# Mutating a nanobody against a DUF1844 protein

The target is a DUF1844 domain-containing protein from a Planctomycetota bacterium.

Target sequence: MACILPTLLHRASKGVIMSDASSALPEANFLTFCSGLCTQALMQLGEVPFPDSGQRQENLPFARYTIDILCILREKTQGNLTQEERSYLDAAIEDLQTRMAQKQS

Starting nanobody, numbered sequentially like the target: QVQLVESGGGLVQAGGSLRLSCAASGFTVSLPNMHWYRQAPGKEREWVAAIELFGRSTHYADSVKGRFTISRDNAKNTVYLQMNSLKPEDTAVYYCNVELLLLGGGSLNYWGQGTQVTVSS

The predicted pose of the binder on its target:
Amino acid sequence: MACILPTLLHRASKGVIMSDASSALPEANFLTFCSGLCTQALMQLGEVPFPDSGQRQENLPFARYTIDILCILREKTQGNLTQEERSYLDAAIEDLQTRMAQKQS
Amino acid sequence: QVQLVESGGGLVQAGGSLRLSCAASGFTVSLPNMHWYRQAPGKEREWVAAIELFGRSTHYADSVKGRFTISRDNAKNTVYLQMNSLKPEDTAVYYCNVELLLLGGGSLNYWGQGTQVTVSS
Repeated sequence: MACILPTLLHRASKGVIMSDASSALPEANFLTFCSGLCTQALMQLGEVPFPDSGQRQENLPFARYTIDILCILREKTQGNLTQEERSYLDAAIEDLQTRMAQKQS
Repeated sequence: QVQLVESGGGLVQAGGSLRLSCAASGFTVSLPNMHWYRQAPGKEREWVAAIELFGRSTHYADSVKGRFTISRDNAKNTVYLQMNSLKPEDTAVYYCNVELLLLGGGSLNYWGQGTQVTVSS
């Protein structure tokens, strides 16, 4: 059950980029969920390679959608976030919106 | 292309200090978890230190608490490991790691090539 993380640690010793199931299950909480959406938006902005292809691909309409979802989450959770969760979400949305604006100019 | 370049390793006497640097490109260091790992000859790679998203929290292995400090300079897109009061047991190749969490579970992990630290007794 918990062998994913130790296996990834052994595999990654040579500095090769590894995307496998050995690191698949972080703790399920709001921060890890939002971090996953942030990664997805970065991939859709072309800032981070997609794991399957290893290639960067811009898809700005999909990036906009993912950023909009983060904004909706911020609105719907207003008043119910820890300080850490609110700070992460605010910073992540600001960073992603700045990157989106740079791509559209 | 995501890249991590470690530097600052070398030979140092016990009780001495070194600062390791991990310069990142292709991502913003404030958004993912950043880690230092080390691997001594004949041993498995072990976790040393972590700096969480936006640098709010830092964490250390028991063996280095009070001696090592992880930090981040967002303007230089660089993570540091300040190592003080070094012991021969700290001799290892030190690796910088970035962990990008994936939606639905899993992560992408990027590693540097490592920098050698040798602590002589």

Every structure and effect on binding here is a computed prediction, not a measurement.

## The end of CDR3 and the CDR2 loop

Does the binder mutation Asn109→Arg help or hurt? Neither, by prediction. Both side chains only graze the target's Met18, so the added charge finds no evident partner, although the pose shifts. The starting design remains the template, the best design so far, on which each trial builds.

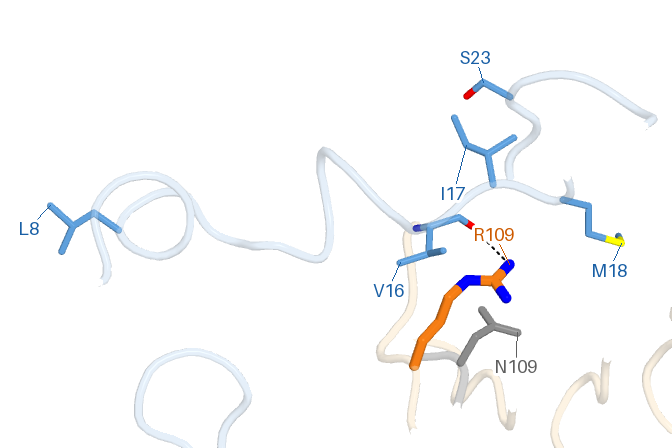
Asn109→Arg near target Met18 and Ser23, with the old side chain gray, the new one orange and target residues blue. The close-ups each come from a single predicted structure, whose polar contacts are dashed; the text follows the consensus of the predictions, so the two can differ.

In what direction, if any, would Asn109→His move predicted binding? Upward, and this variant becomes the template. Histidine also just brushes the target's Met18, but the pose changes: binder Leu31 now packs against target Ala92 and Asp95, and binder Phe54 against target Ser87. The benefit may come from these distant contacts.

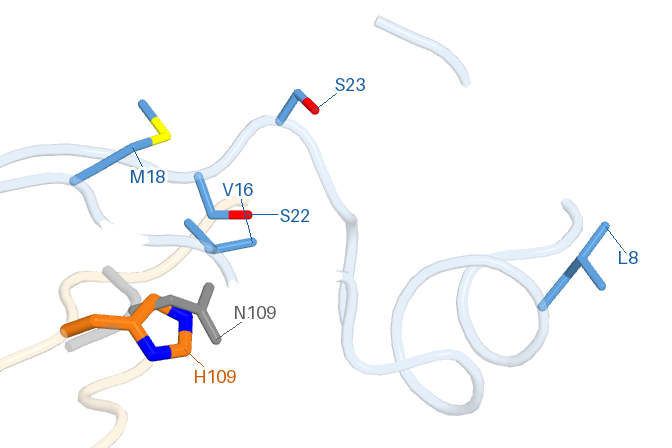
Asn109→His near target Met18, Ser22 and Ser23.

Would Arg56→Gly in CDR2 make a stronger or a weaker candidate? Neither; it is predicted to be equivalent, and the template stands. Glycine gives up the arginine's packing and salt bridge with the target's Glu84. That charge pair seems dispensable, perhaps because water competes well for charged groups.

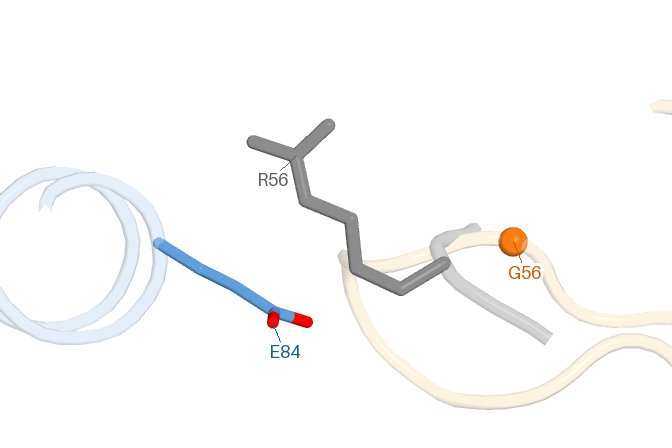
Arg56→Gly beside target Glu84.

Would you keep Leu53→Pro or drop it? Either way, predicted binding hardly shifts, so the template keeps leucine. Proline still rests on the target's Tyr88 but no longer reaches the target's Leu31. In the altered pose, binder Glu52 approaches the like-charged target Glu84, and binder Gln1 loses its backbone hydrogen bond to target Glu47, all at little apparent cost.

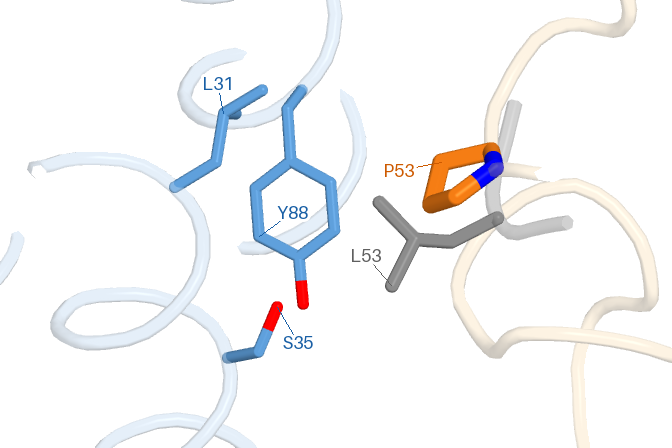
Leu53→Pro beside target Leu31, Ser35 and Tyr88.

## The middle of CDR3

Do Leu102→Asn and Leu108→Phe together help or hurt? They hurt the prediction badly and are discarded. In the template, Leu102 skims the target's Gly36, Thr39 and Met43, while Leu108 lies against its Pro51. The variant cannot be placed reliably on the target, so neither the added polarity nor the added bulk can be singled out.

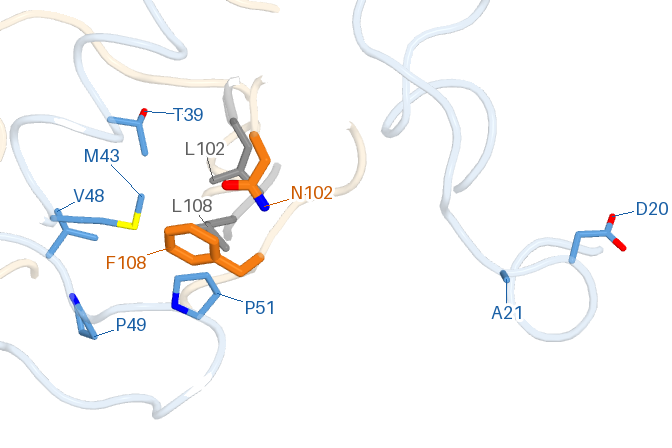
Leu102→Asn and Leu108→Phe near target Thr39, Met43 and Pro51.

Which way would Leu103→Ser move predicted binding? Downward, so leucine stays. It covers Phe33, Gly36 and Leu37 on a target helix, whereas serine reaches only Gly36. A small polar side chain probably leaves this hydrophobic patch uncovered. Binder Gln1, Leu31 and Leu53 also lose contacts.

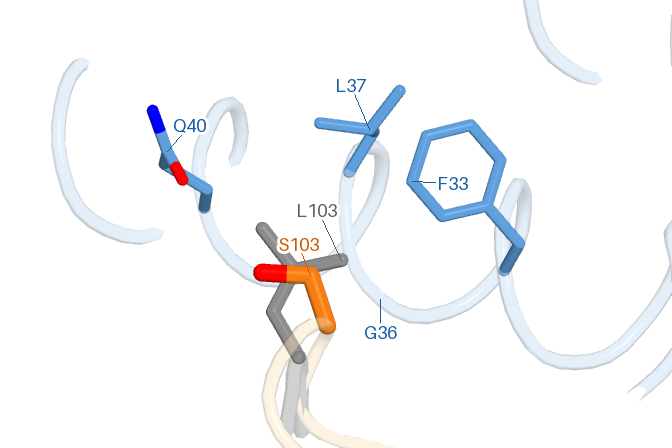
Leu103→Ser beside target Phe33, Gly36 and Leu37.

Would Gly106→Phe make a stronger or a weaker candidate? Much weaker, the prediction suggests, and it is set aside. Glycine's backbone hydrogen-bonds to that of the target's Ala24, while phenylalanine makes no lasting contact. Binder Leu102 settles against target Thr39 and Met43, but the contacts gained with His109 disappear. The loop may need glycine's flexibility here.

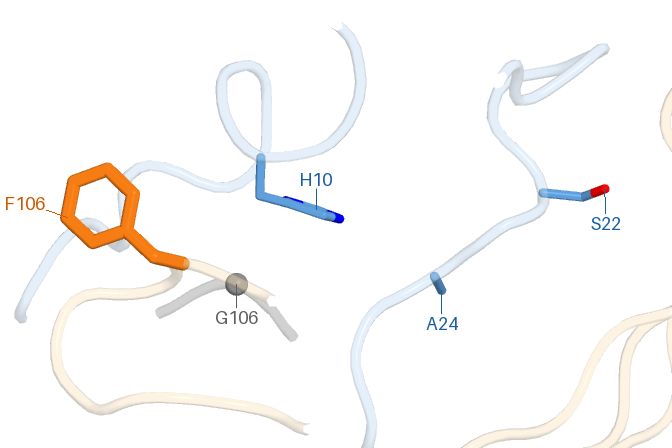
Gly106→Phe near target His10, Ser22 and Ala24.

Would you keep Leu102→Tyr? Drop it; predicted binding suffers. Tyrosine packs against the target's Met43 and Pro51, where leucine made only glancing contact, and the pose moves. Despite the fuller packing the design fares worse, which the contacts do not explain.

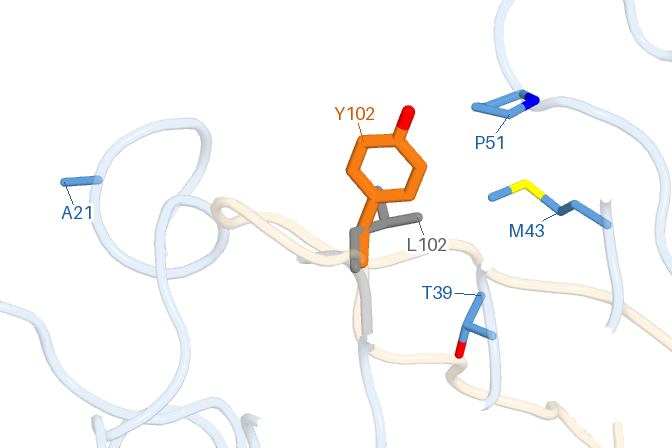
Leu102→Tyr beside target Thr39, Met43 and Pro51.

## The loops facing the target's helices

Does Phe54→Gly in CDR2 help or hurt? It is predicted to help, and it enters the template. The ring lay against the target's Ser87 and Tyr88, while glycine scarcely reaches Glu84 and Tyr88. As the pose adjusts, binder Gly55 forms a backbone hydrogen bond to target Glu84, and binder Arg56 loses its packing and salt bridge there. Removing the ring plausibly lets the backbone approach the helix.

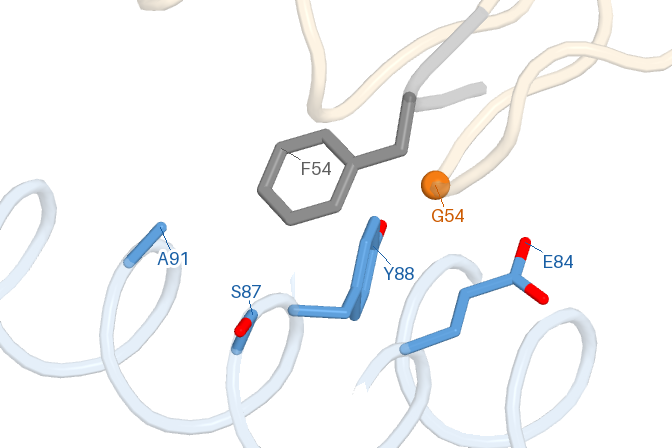
Phe54→Gly beside target Glu84, Ser87 and Tyr88.

In what direction would Leu100→Phe in CDR3 move predicted binding? Upward, and the template takes it on. Leucine packs against the target's Thr39 and Val48; phenylalanine keeps both and, in a shifted pose, extends to Leu42. The larger ring probably fills this mostly nonpolar site better.

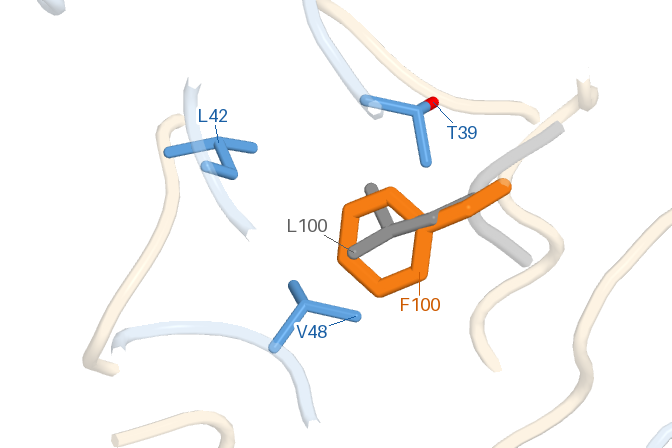
Leu100→Phe beside target Thr39, Leu42 and Val48.

Would Gly26→Asn in CDR1 with Leu103→Tyr in CDR3 make a stronger or a weaker candidate? Weaker, as modelled, so neither is kept. Asn26 gains a backbone hydrogen bond to the target's Arg99, but binder Gln1 and Val2 lose theirs to target Glu47. Tyr103 retains target Phe33 and Gly36 but misses Leu37, as serine did. That shared loss is suggestive, though either mutation could be responsible.

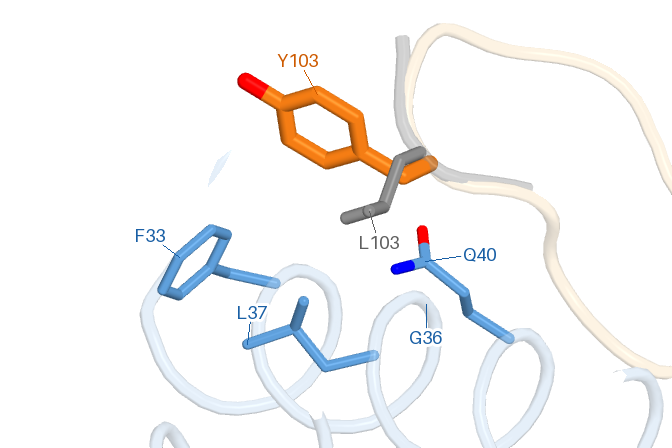
Leu103→Tyr beside target Phe33, Gly36 and Leu37.

Would you keep Phe100→Asp with Gly105→Ser? Drop them; predicted binding suffers severely, and no dependable pose emerges. Phe100 had covered the target's Thr39, Leu42 and Val48, while Gly105 lightly touched its Leu25 and Pro26. Burying a charge at the nonpolar site would probably be costly, but serine could also disturb the loop.

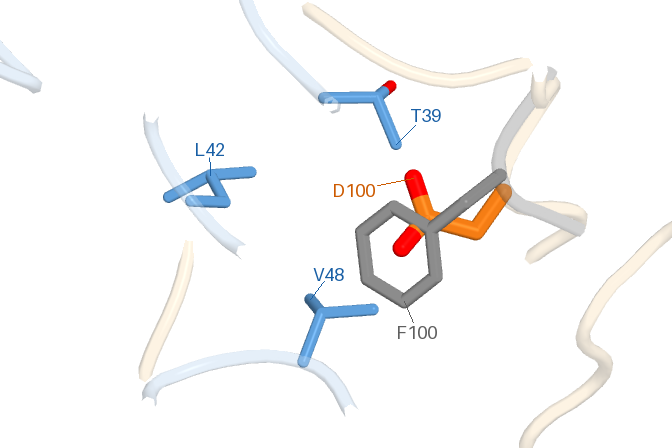
Phe100→Asp beside target Thr39, Leu42 and Val48.

Does Leu31→His in the binder's CDR1 help or hurt? It is expected to hurt, and leucine remains. Leucine packs against the target's Tyr88, Ala91, Ala92 and Asp95, with a backbone hydrogen bond to Tyr88. Histidine adds a backbone bond to target Ser35 but loses Ala91, and binder Phe100 slips off target Leu42. Nonpolar fit seems to matter more here than the extra bond.

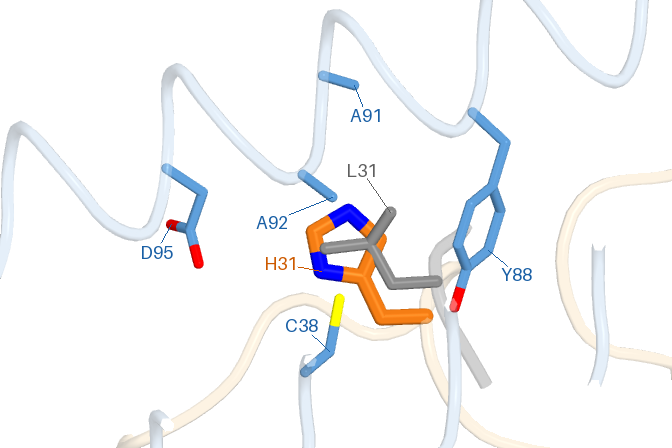
Binder Leu31→His beside target Tyr88, Ala91, Ala92 and Asp95.

Which way, if any, would Phe27→Leu in CDR1 move predicted binding? It stays about level, and the template is unchanged. Either residue only grazes the target's Arg99. With the pose shifted, binder Gly26 bonds through its backbone to Arg99 and binder Leu102 meets target Met43, while binder Gln1 and Val2 let go of target Glu47 and Gln1 leaves target Arg56. These changes may roughly cancel.

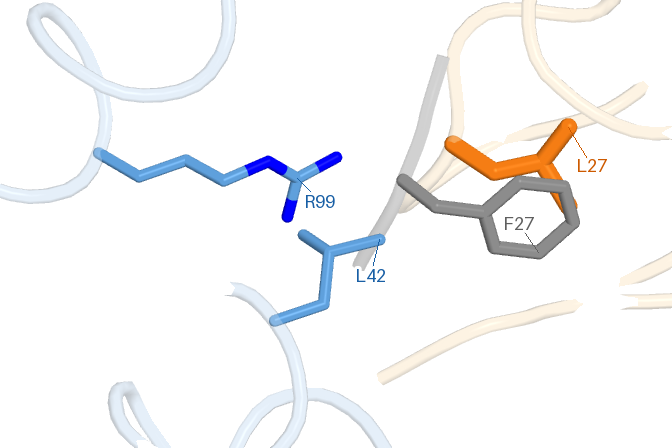
Phe27→Leu near target Leu42 and Arg99.

Would Pro32→His in CDR1 with Leu101→Asn in CDR3 make a stronger or a weaker candidate? Stronger, by prediction, and both join the template. Pro32 had no consistent contact, whereas His32 skims the target's Cys38, Thr39 and Leu42. Asn101 trades leucine's packing on target Pro26 and Thr32 for a hydrogen bond to Ser35, keeping the backbone bond to Thr39.

In the new pose, binder Leu103 also reaches target Gln40, although binder Phe100 leaves Leu42 and the binder's N-terminal bonds to Glu47 are lost. The target's Ser35 hydroxyl may suit an amide partner, but the credit cannot be divided between the mutations.

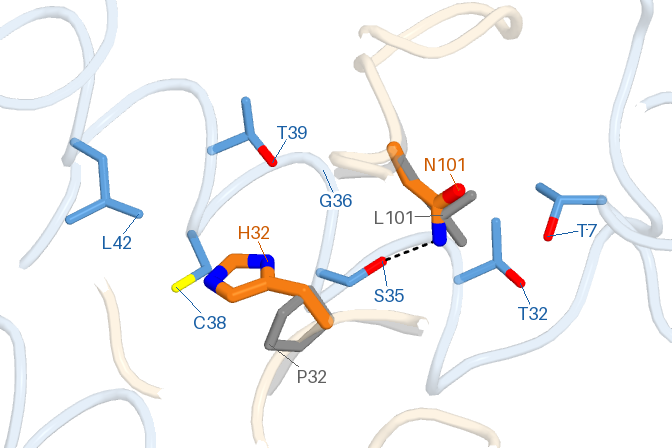
Pro32→His and Leu101→Asn near target Ser35, Cys38, Thr39 and Leu42.

## The CDR3 tip and the edge of CDR2

Would you keep Gly105→Phe? Drop it; predicted binding declines. Glycine brushes the target's Leu25 and Pro26, but phenylalanine finds no stable partner. The pose shifts, and binder Asn101 and Leu102 gain contacts while Leu103 loses target Gln40. As at position 106, the loop may depend on a small, flexible residue.

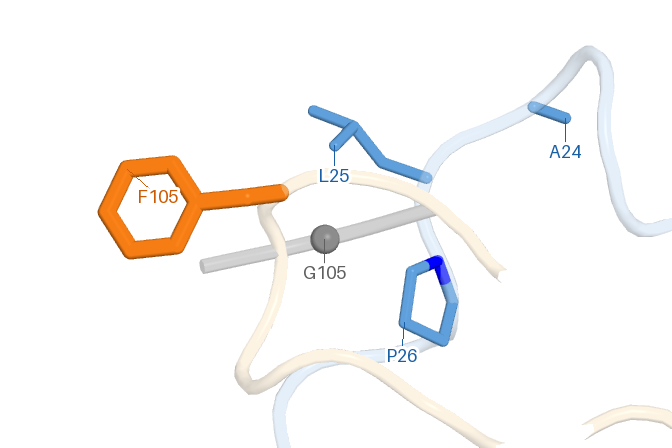
Gly105→Phe near target Ala24, Leu25 and Pro26.

Does His59→Leu help or hurt? Neither, in the prediction, so histidine stays. It has no regular contact with the target, and leucine only just reaches the target's Leu8 in a shifted pose. The position is probably too peripheral to matter much.

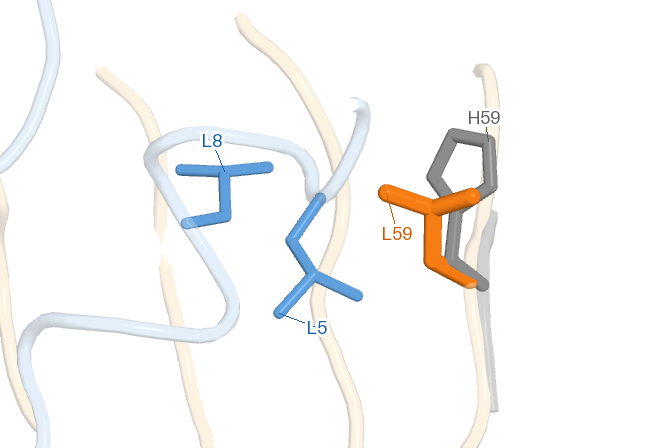
His59→Leu near target Leu5 and Leu8.

## What this target wants from a binder

The best design carries Pro32→His, Phe54→Gly, Leu100→Phe, Leu101→Asn and Asn109→His. Its interface is confidently modelled, and it is predicted to be a far better candidate than the start.

Final sequence: QVQLVESGGGLVQAGGSLRLSCAASGFTVSLHNMHWYRQAPGKEREWVAAIELGGRSTHYADSVKGRFTISRDNAKNTVYLQMNSLKPEDTAVYYCNVEFNLLGGGSLHYWGQGTQVTVSS

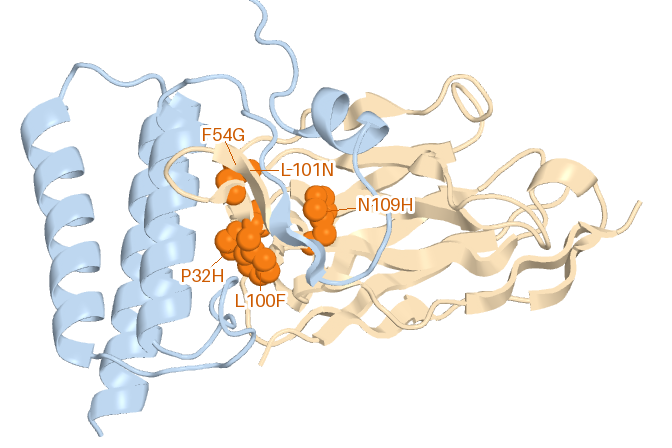
The final complex, with the target pale blue, the binder pale orange and side chains that differ from the start as orange spheres.

The predictions favor hydrophobic side chains on the target's helices: leucine at binder position 31 against Tyr88, Ala91 and Ala92, phenylalanine at 100 against Thr39 and Val48, and leucine at 103 against Phe33, Gly36 and Leu37. Binder Leu53 adds packing on target Tyr88, while binder Leu108 and Tyr110 cover the target loop from Val48 to Pro51.

Hydrogen bonds join binder Thr28 to target Asp95, Asn101 to Ser35 and Thr39, the Gly55 backbone to Glu84, and the Ser107 backbone to that of Ser22. The predictions also favor glycine at binder position 54, histidine at 109, and His32 paired with Asn101, while the salt bridge from binder Arg56 appears optional.

They argue against bulky rings in place of binder Gly105 or Gly106, tyrosine at 102, serine at 103 and histidine at 31. A charge at 100 is also suspect, though it was tried only alongside another mutation.